# Mutating a nanobody against a DUF465 protein

The target is a bacterial DUF465 domain-containing protein.

Target sequence: MEERDLELIKQVSAKENALENLYKEHVSYERQLAKLDRKLFLTPEEVVLRKELQKKKLKGKDQIETILKKYRGEATSH

Starting nanobody sequence: DVQLVESGGGLVQPGGSLRLSCAYSGSISSIDPMDWYRQAPGKERELVAGIDRDLFTGADSTNYADSVKGRFTISRDSAKNTVYLQMNSLKPEDTAVYYCNAFVMRGFSSYDYWGQGTQVTVSS

Here is the predicted structure of the unmutated complex.
Amino acid sequence: MEERDLELIKQVSAKENALENLYKEHVSYERQLAKLDRKLFLTPEEVVLRKELQKKKLKGKDQIETILKKYRGEATSH
Amino acid sequence: DVQLVESGGGLVQPGGSLRLSCAYSGSISSIDPMDWYRQAPGKERELVAGIDRDLFTGADSTNYADSVKGRFTISRDSAKNTVYLQMNSLKPEDTAVYYCNAFVMRGFSSYDYWGQGTQVTVSS
């Protein structure tokens, strides 16, 4: 998602209440993953957590893209 | 691309103050989280302070390690592309290399950018 998509997320969030929360969750998952990636070793619990965070991140990304497609598709005429 | 340059480190007596600056260049959005980390010899790098800007409200949120709460203050001047760490009431335990970190969102991916660090030494 480019910087222009970030601006689109900002604009669409005024119309789609779920989008703001989905994006905040995505940033939170990315920050937690970055924190784990800085460690030299992960505990077994942290390995599981990393996999769970990656799964949640991808799911949230798909939800965001689905919302954004509505507004990108509106710019395209048939 | 993104570059971070820390400054303001040095030698200071216990109880003294220092102000660290992190000047950043490149395409960093004003909403990208920025943090200060530190690493003392033989220890893992630890978070000291962070500043987050909410994308939707534009409000800044700060957080601090318990060991520095009440003594250190993080702030951002977006017009100058600079993040500051005001360090008061310094203790020998604050001796470390201090690193600036930017957490940049690019699409759905994130990237960490780190400065080279600035040494802070608190000693009599």
């Amino acid at each position: 998602m480019e910087e222009r998509d970030l601006e689109l997320i900002k604009q669409v969030s005024a119309k789609e209440n779920a989008l703001e929360n989905l994006y905040k969750e995505h940033v939170s998952y990315e920050r937690q993953l970055a924190k784990l990636d800085r460690k030299l070793f992960l505990t077994p619990e942290e390995v599981v957590l990393r996999k769970e965070l990656q799964k949640k991140k991808l799911k949230g990304k798909d939800q965001i893209e689905t919302i954004l497609k509505k507004y990108r598709g509106e710019a395209t005429s048939h | 691309d993104v570059q971070l340059v820390e400054s303001g480190g040095g030698l200071v007596q216990p109880g003294g103050s220092l102000r660290l600056s992190c000047a950043y260049s490149g395409s960093i959005s004003s909403i990208d989280p920025m943090d200060w980390y530190r690493q003392a010899p033989g220890k893992e790098r630890e978070l000291v302070a962070g500043i987050d800007r909410d994308l939707f409200t534009g409000a800044d949120s700060t957080n601090y390690a318990d060991s520095v709460k009440g003594r250190f203050t993080i702030s951002r001047d977006s017009a100058k592309n600079t993040v500051y760490l005001q360090m008061n009431s310094l203790k020998p335990e604050d001796t470390a290399v201090y690193y600036c970190n930017a957490f940049v969102m690019r699409g759905f991916s994130s990237y960490d950018y780190w400065g080279q660090g600035t040494q802070v030494t608190v000693s009599s």

All structures and outcomes here are computational predictions, not measurements.

## 1. D112T

Q: In the starting design, our first template, Asp112 of the binder's CDR3 loop forms a salt bridge with target Arg38. What happens when D112T removes its charge?

A: Predicted affinity hardly moves, and the template stays. Thr112 only grazes target Ala34, while binder Tyr37 settles against Arg38, which may offset the lost bridge.

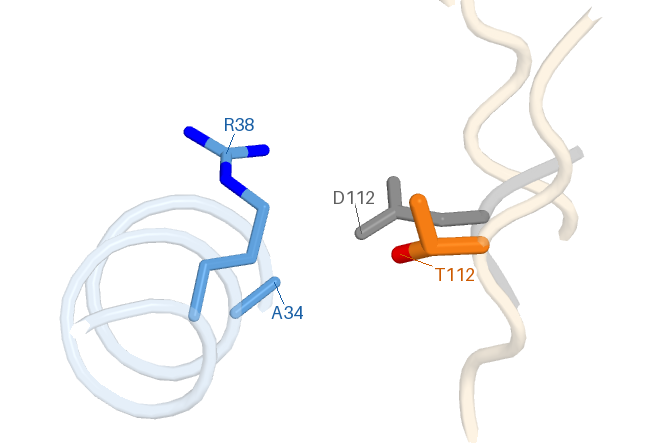
D112T beside target Ala34 and Arg38, with the old side chain gray, the new one orange and target residues blue. Here and below, any dashes link polar atoms that lie close in one sampled model; only those that persist from model to model count as bonds in the text.

## 2. F56L

Q: Binder Phe56, in CDR2, rests against target Ser13, Glu20 and Lys24. How does F56L, a smaller hydrophobic side chain, fare?

A: The variant is predicted to bind worse, so Phe56 stays. Leu56 cannot be placed reliably, so we can only suspect that the broad ring fills this site more fully.

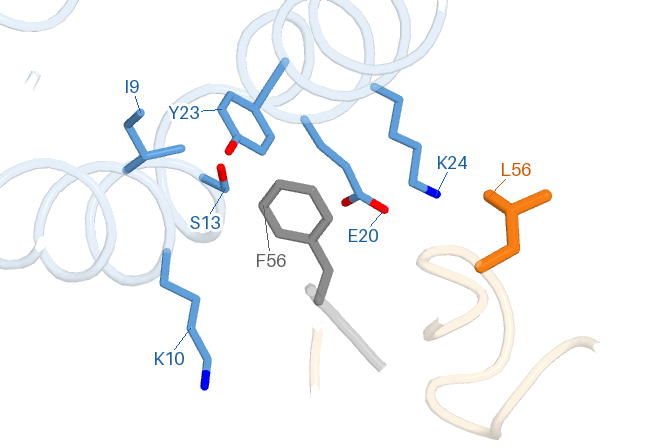
F56L, laid onto the template's pose, with target residues including Ser13, Glu20 and Lys24.

## 3. F103H

Q: CDR3 residue Phe103 lies on a target helix, over Glu30, Arg31 and Ala34. What does the polar ring of F103H do?

A: It leaves predicted affinity about level and is not kept. His103 hydrogen-bonds to Glu30, and binder Asp35 and Tyr37 gain contacts with target Arg38. However, the old ring's packing goes, as do binder Ser110's packing against Glu30 and binder Phe108's backbone hydrogen bond to target His26. Gains and losses plausibly cancel.

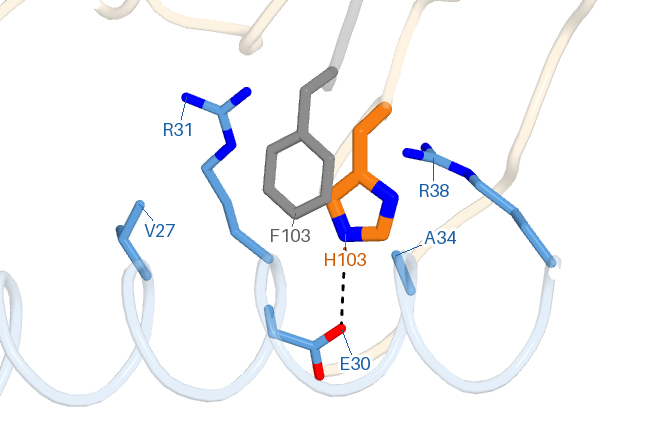
F103H with target residues including Glu30, Arg31 and Ala34.

## 4. S109D

Q: Ser109 in CDR3 just brushes target Glu30. What follows when S109D puts a negative charge there?

A: The variant is expected to bind about as well, and the template is unchanged. Asp109 also stays at the fringe of Glu30, perhaps too loosely for the like charges to matter.

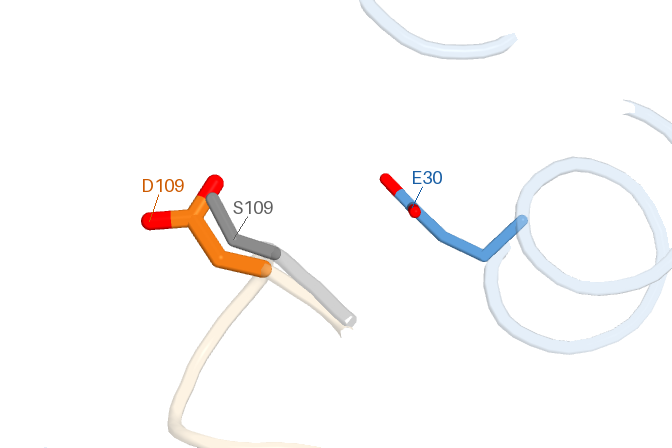
S109D beside target Glu30.

## 5. R106N

Q: Arg106 in CDR3 makes glancing contact with target Met1. What comes of the shorter, neutral side chain of R106N?

A: Predicted affinity holds steady, and Arg106 remains. Asn106 skims target Met1, Glu2 and Glu3, while binder Asp35 loses its salt bridge to target Arg31. The contacts do not explain why that loss is tolerated.

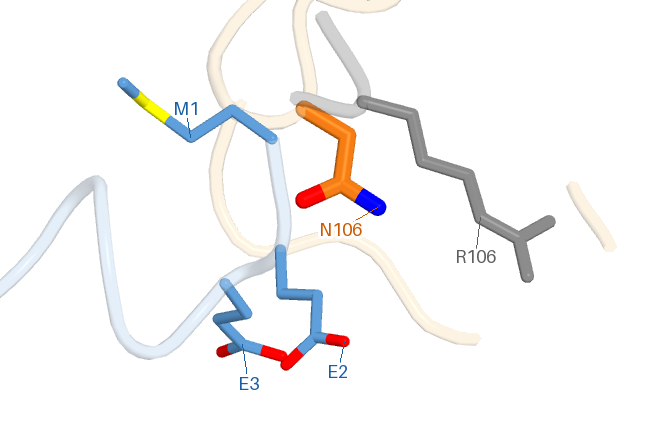
R106N near target Met1, Glu2 and Glu3.

## 6. F108L

Q: CDR3's Phe108 sits among target Met1, His26, Lys61, Ile64 and Glu65, with a backbone hydrogen bond to His26. What does F108L do?

A: Predicted affinity increases, and this variant becomes the template. Leu108 trades Met1 for target Tyr23 and keeps the other contacts, including the hydrogen bond. A compact, branched side chain may fit against these helical residues better than a flat ring.

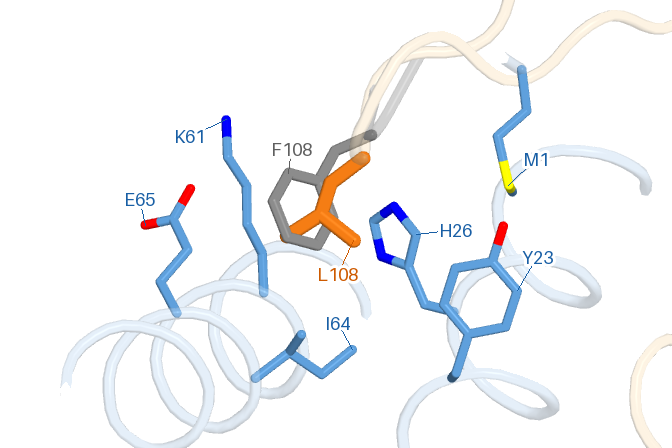
F108L among target Met1, Tyr23, His26, Lys61, Ile64 and Glu65.

## 7. F103V

Q: Binder Phe103 still covers target Glu30, Arg31 and Ala34. How does F103V, nonpolar but much shorter, compare?

A: This is expected to be a weaker binder, and it is set aside. Its modelled pose is too uncertain to assign contacts, but valine may be too short to reach the helix.

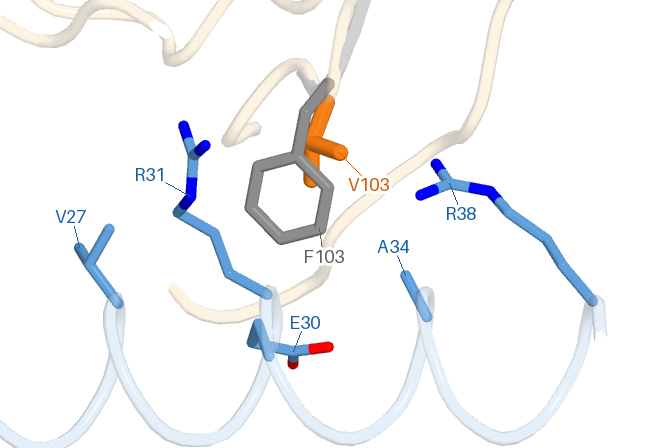
F103V with target residues including Glu30, Arg31 and Ala34.

## 8. L55E

Q: Leu55 in CDR2 leans on target Leu6, Lys10 and Tyr23. What happens when L55E makes it acidic?

A: There is little change in predicted affinity, so the template stands. Glu55 finds no lasting partner. Binder Glu44 meets target Leu40, and binder Leu108 exchanges target Glu65 for Met1. Either these shifts compensate, or Leu55's packing contributes little.

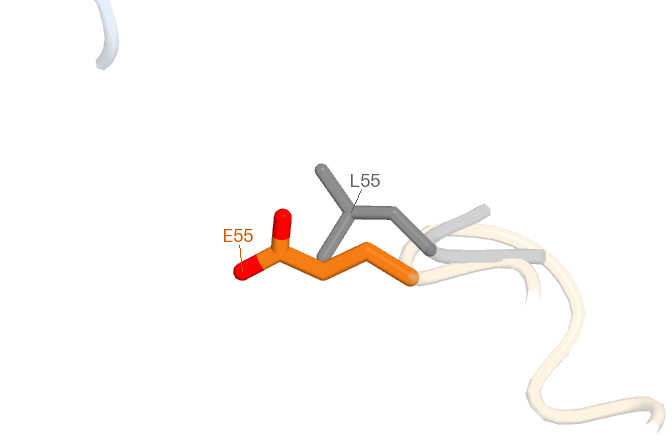
L55E, with the template laid onto the new pose and no target residue close enough to draw.

## 9. D54L

Q: Asp54 in CDR2 forms a salt bridge with target Lys24. What does D54L, similar in shape but nonpolar, bring?

A: Predicted affinity decreases, and Asp54 is retained. Leu54 scarcely reaches Lys24, and binder Phe56 loses its hold on that lysine, although binder Leu55 gains target Glu20. The charge pair probably both attracts the target and positions the loop.

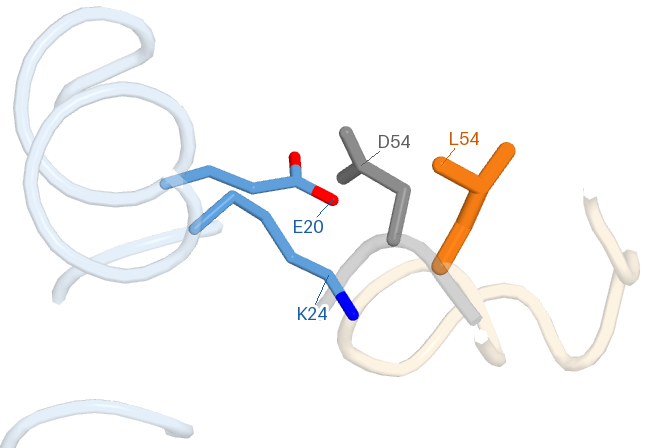
D54L near target Glu20 and Lys24, with the template laid onto the new pose.

## 10. L55P

Q: Return to binder Leu55, against target Leu6, Lys10 and Tyr23. What is the effect of L55P, which restricts the backbone?

A: The proline variant is predicted to bind better and takes over as the template. Pro55 keeps the Leu6 contact and makes a backbone hydrogen bond to Lys10, which binder Phe56 now also touches. Since glutamate sheds this position's packing at no apparent cost, the gain more likely comes from loop shape than from side-chain burial.

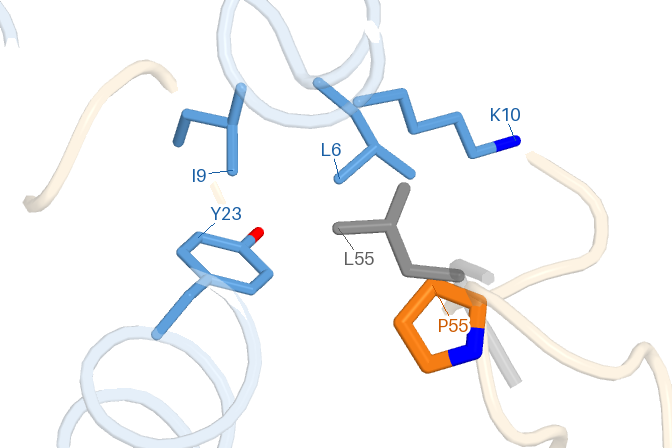
L55P with target Leu6, Ile9, Lys10 and Tyr23.

## 11. L108F

Q: Binder Leu108 nestles among target Tyr23, His26, Lys61, Ile64 and Glu65. With Pro55 now in the binder, what does restoring the ring through L108F do?

A: It lowers predicted affinity, so Leu108 stays. Phe108 keeps the backbone hydrogen bond to His26 but again touches target Met1 in place of Tyr23. This mirrors step 6 and supports the idea that leucine fits the site better.

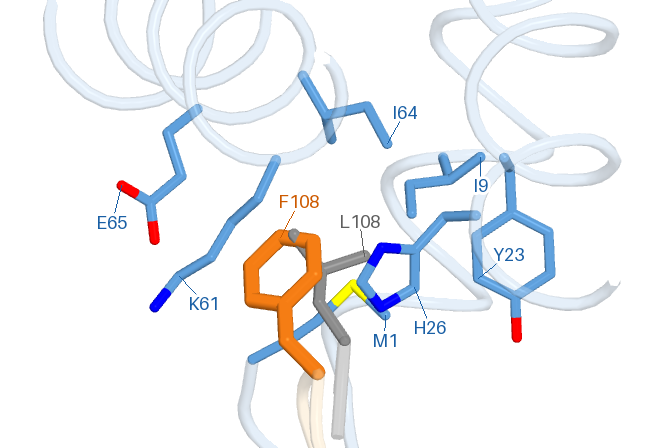
L108F with target residues including Met1, Tyr23, His26 and Ile64.

## 12. D54Y

Q: Binder Asp54 remains paired with target Lys24. How does D54Y, offering the lysine an aromatic face, perform?

A: The result is expected to be a much weaker binder and is dropped. Tyr54 lies against Lys24 without a salt bridge. Binder Pro55 loses its backbone hydrogen bond to target Lys10, though binder Gly107 gains one to target Tyr23. As with leucine, the missing charge is a likely cause, and the added bulk may further disturb CDR2.

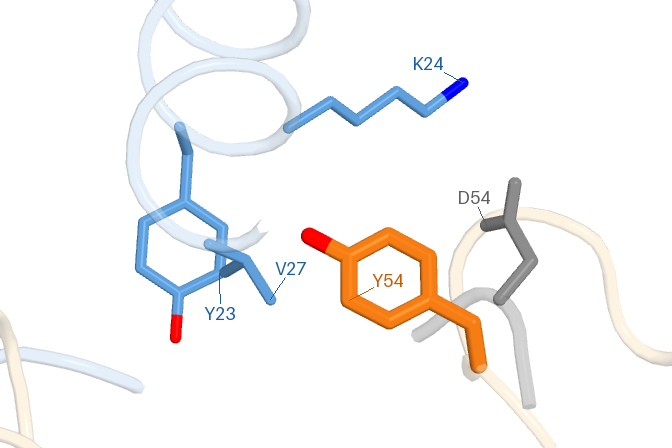
D54Y beside target Tyr23, Lys24 and Val27.

## 13. F103L

Q: Consider binder Phe103 again, over target Glu30, Arg31 and Ala34. Where does F103L land?

A: It is expected to be a stronger binder, and we carry it forward as the template. Leu103 touches the same residues. Binder Asp52 gains packing against Arg31 and binder Pro55 against target Tyr23, while binder Met105 loses target Val27. Leucine may supply the reach that valine lacks and the nonpolar surface that histidine lacks, while crowding its neighbours less than phenylalanine.

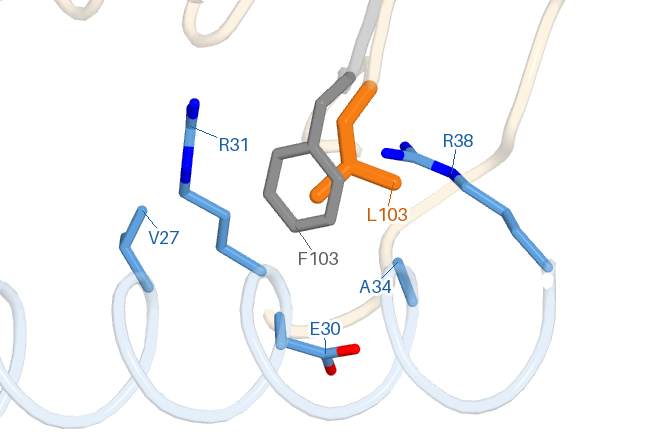
F103L with target Val27, Glu30, Arg31, Ala34 and Arg38.

## 14. S110A

Q: Ser110 in CDR3 rests on target Glu30 and hydrogen-bonds to it. What happens when S110A removes the hydroxyl?

A: Binding is predicted to be much the same, and the template keeps serine. Ala110 still touches Glu30. The hydrogen bond may be worth little because water can take its place.

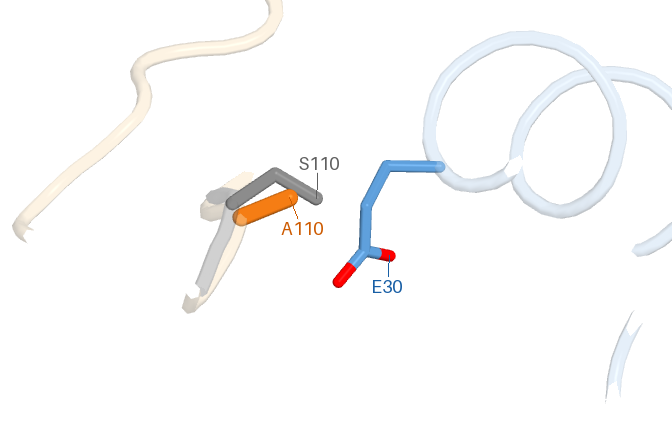
S110A beside target Glu30.

## 15. G50S

Q: Gly50 in CDR2 has only marginal contact with target Arg31. What does adding a small side chain with G50S change?

A: Predicted affinity is essentially unchanged, and glycine stays. Ser50 only skirts target Arg31 and Lys35, apparently neither clashing nor bonding usefully.

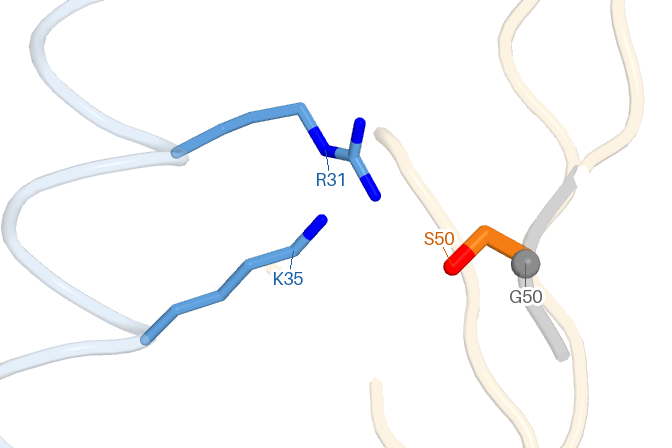
G50S near target Arg31 and Lys35.

## 16. P33I

Q: Pro33 in CDR1 sits against target Arg31. What results from P33I, which replaces the ring with a branched side chain?

A: Predicted affinity increases, making this the new template. Ile33 keeps the Arg31 contact, and binder Met105 regains target Val27. Isoleucine may cover the arginine's nonpolar stem better and help CDR3 settle.

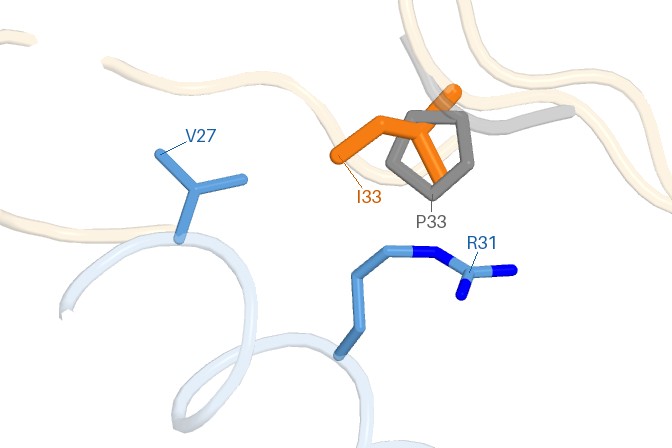
P33I with target Val27 and Arg31.

## The resulting design

The best design carries P33I, L55P, F103L and F108L. It is predicted to bind far better than the starting nanobody, with moderate confidence in the modelled interface.

Final sequence: DVQLVESGGGLVQPGGSLRLSCAYSGSISSIDIMDWYRQAPGKERELVAGIDRDPFTGADSTNYADSVKGRFTISRDSAKNTVYLQMNSLKPEDTAVYYCNALVMRGLSSYDYWGQGTQVTVSS

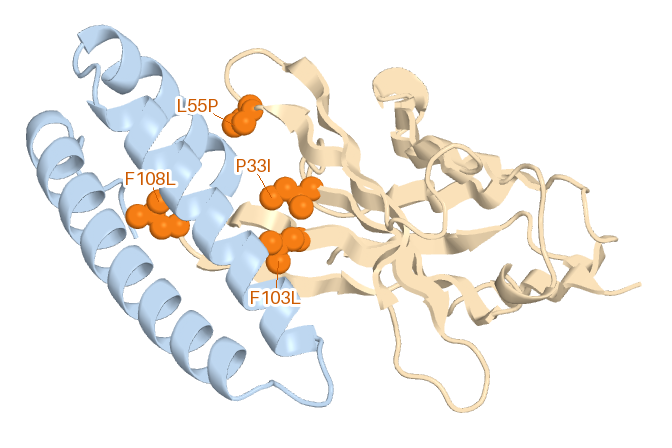
The final complex, with the target pale blue, the binder pale orange and side chains that differ from the start as orange spheres.

## What this target wants from a binder

The predictions favor acidic partners for the basic residues on the target's helices. The clearest case is binder Asp54 with target Lys24. Binder Asp35 and Asp52 pair with target Arg31, while binder Asp35, Tyr37, Asn101, Asp112 and Trp114 surround target Arg38. Of the residues around these arginines just listed, only Asp112 is tested, and its charge appears dispensable.

For packing, the predictions favor medium-sized aliphatic side chains: binder Ile33 on target Arg31, binder Leu103 over target Arg31 and Ala34, and binder Leu108 among target Tyr23, His26, Lys61, Ile64 and Glu65. In CDR2 they favor Pro55, with its backbone hydrogen bond to target Lys10, beside an aromatic Phe56. The mutations tried at binder positions 50, 106, 109 and 110 make little predicted difference.

To preserve predicted affinity, avoid replacing the binder's Asp54 with a nonpolar or aromatic residue, shrinking Phe56 to leucine, shortening position 103 to valine, or returning phenylalanine to position 108.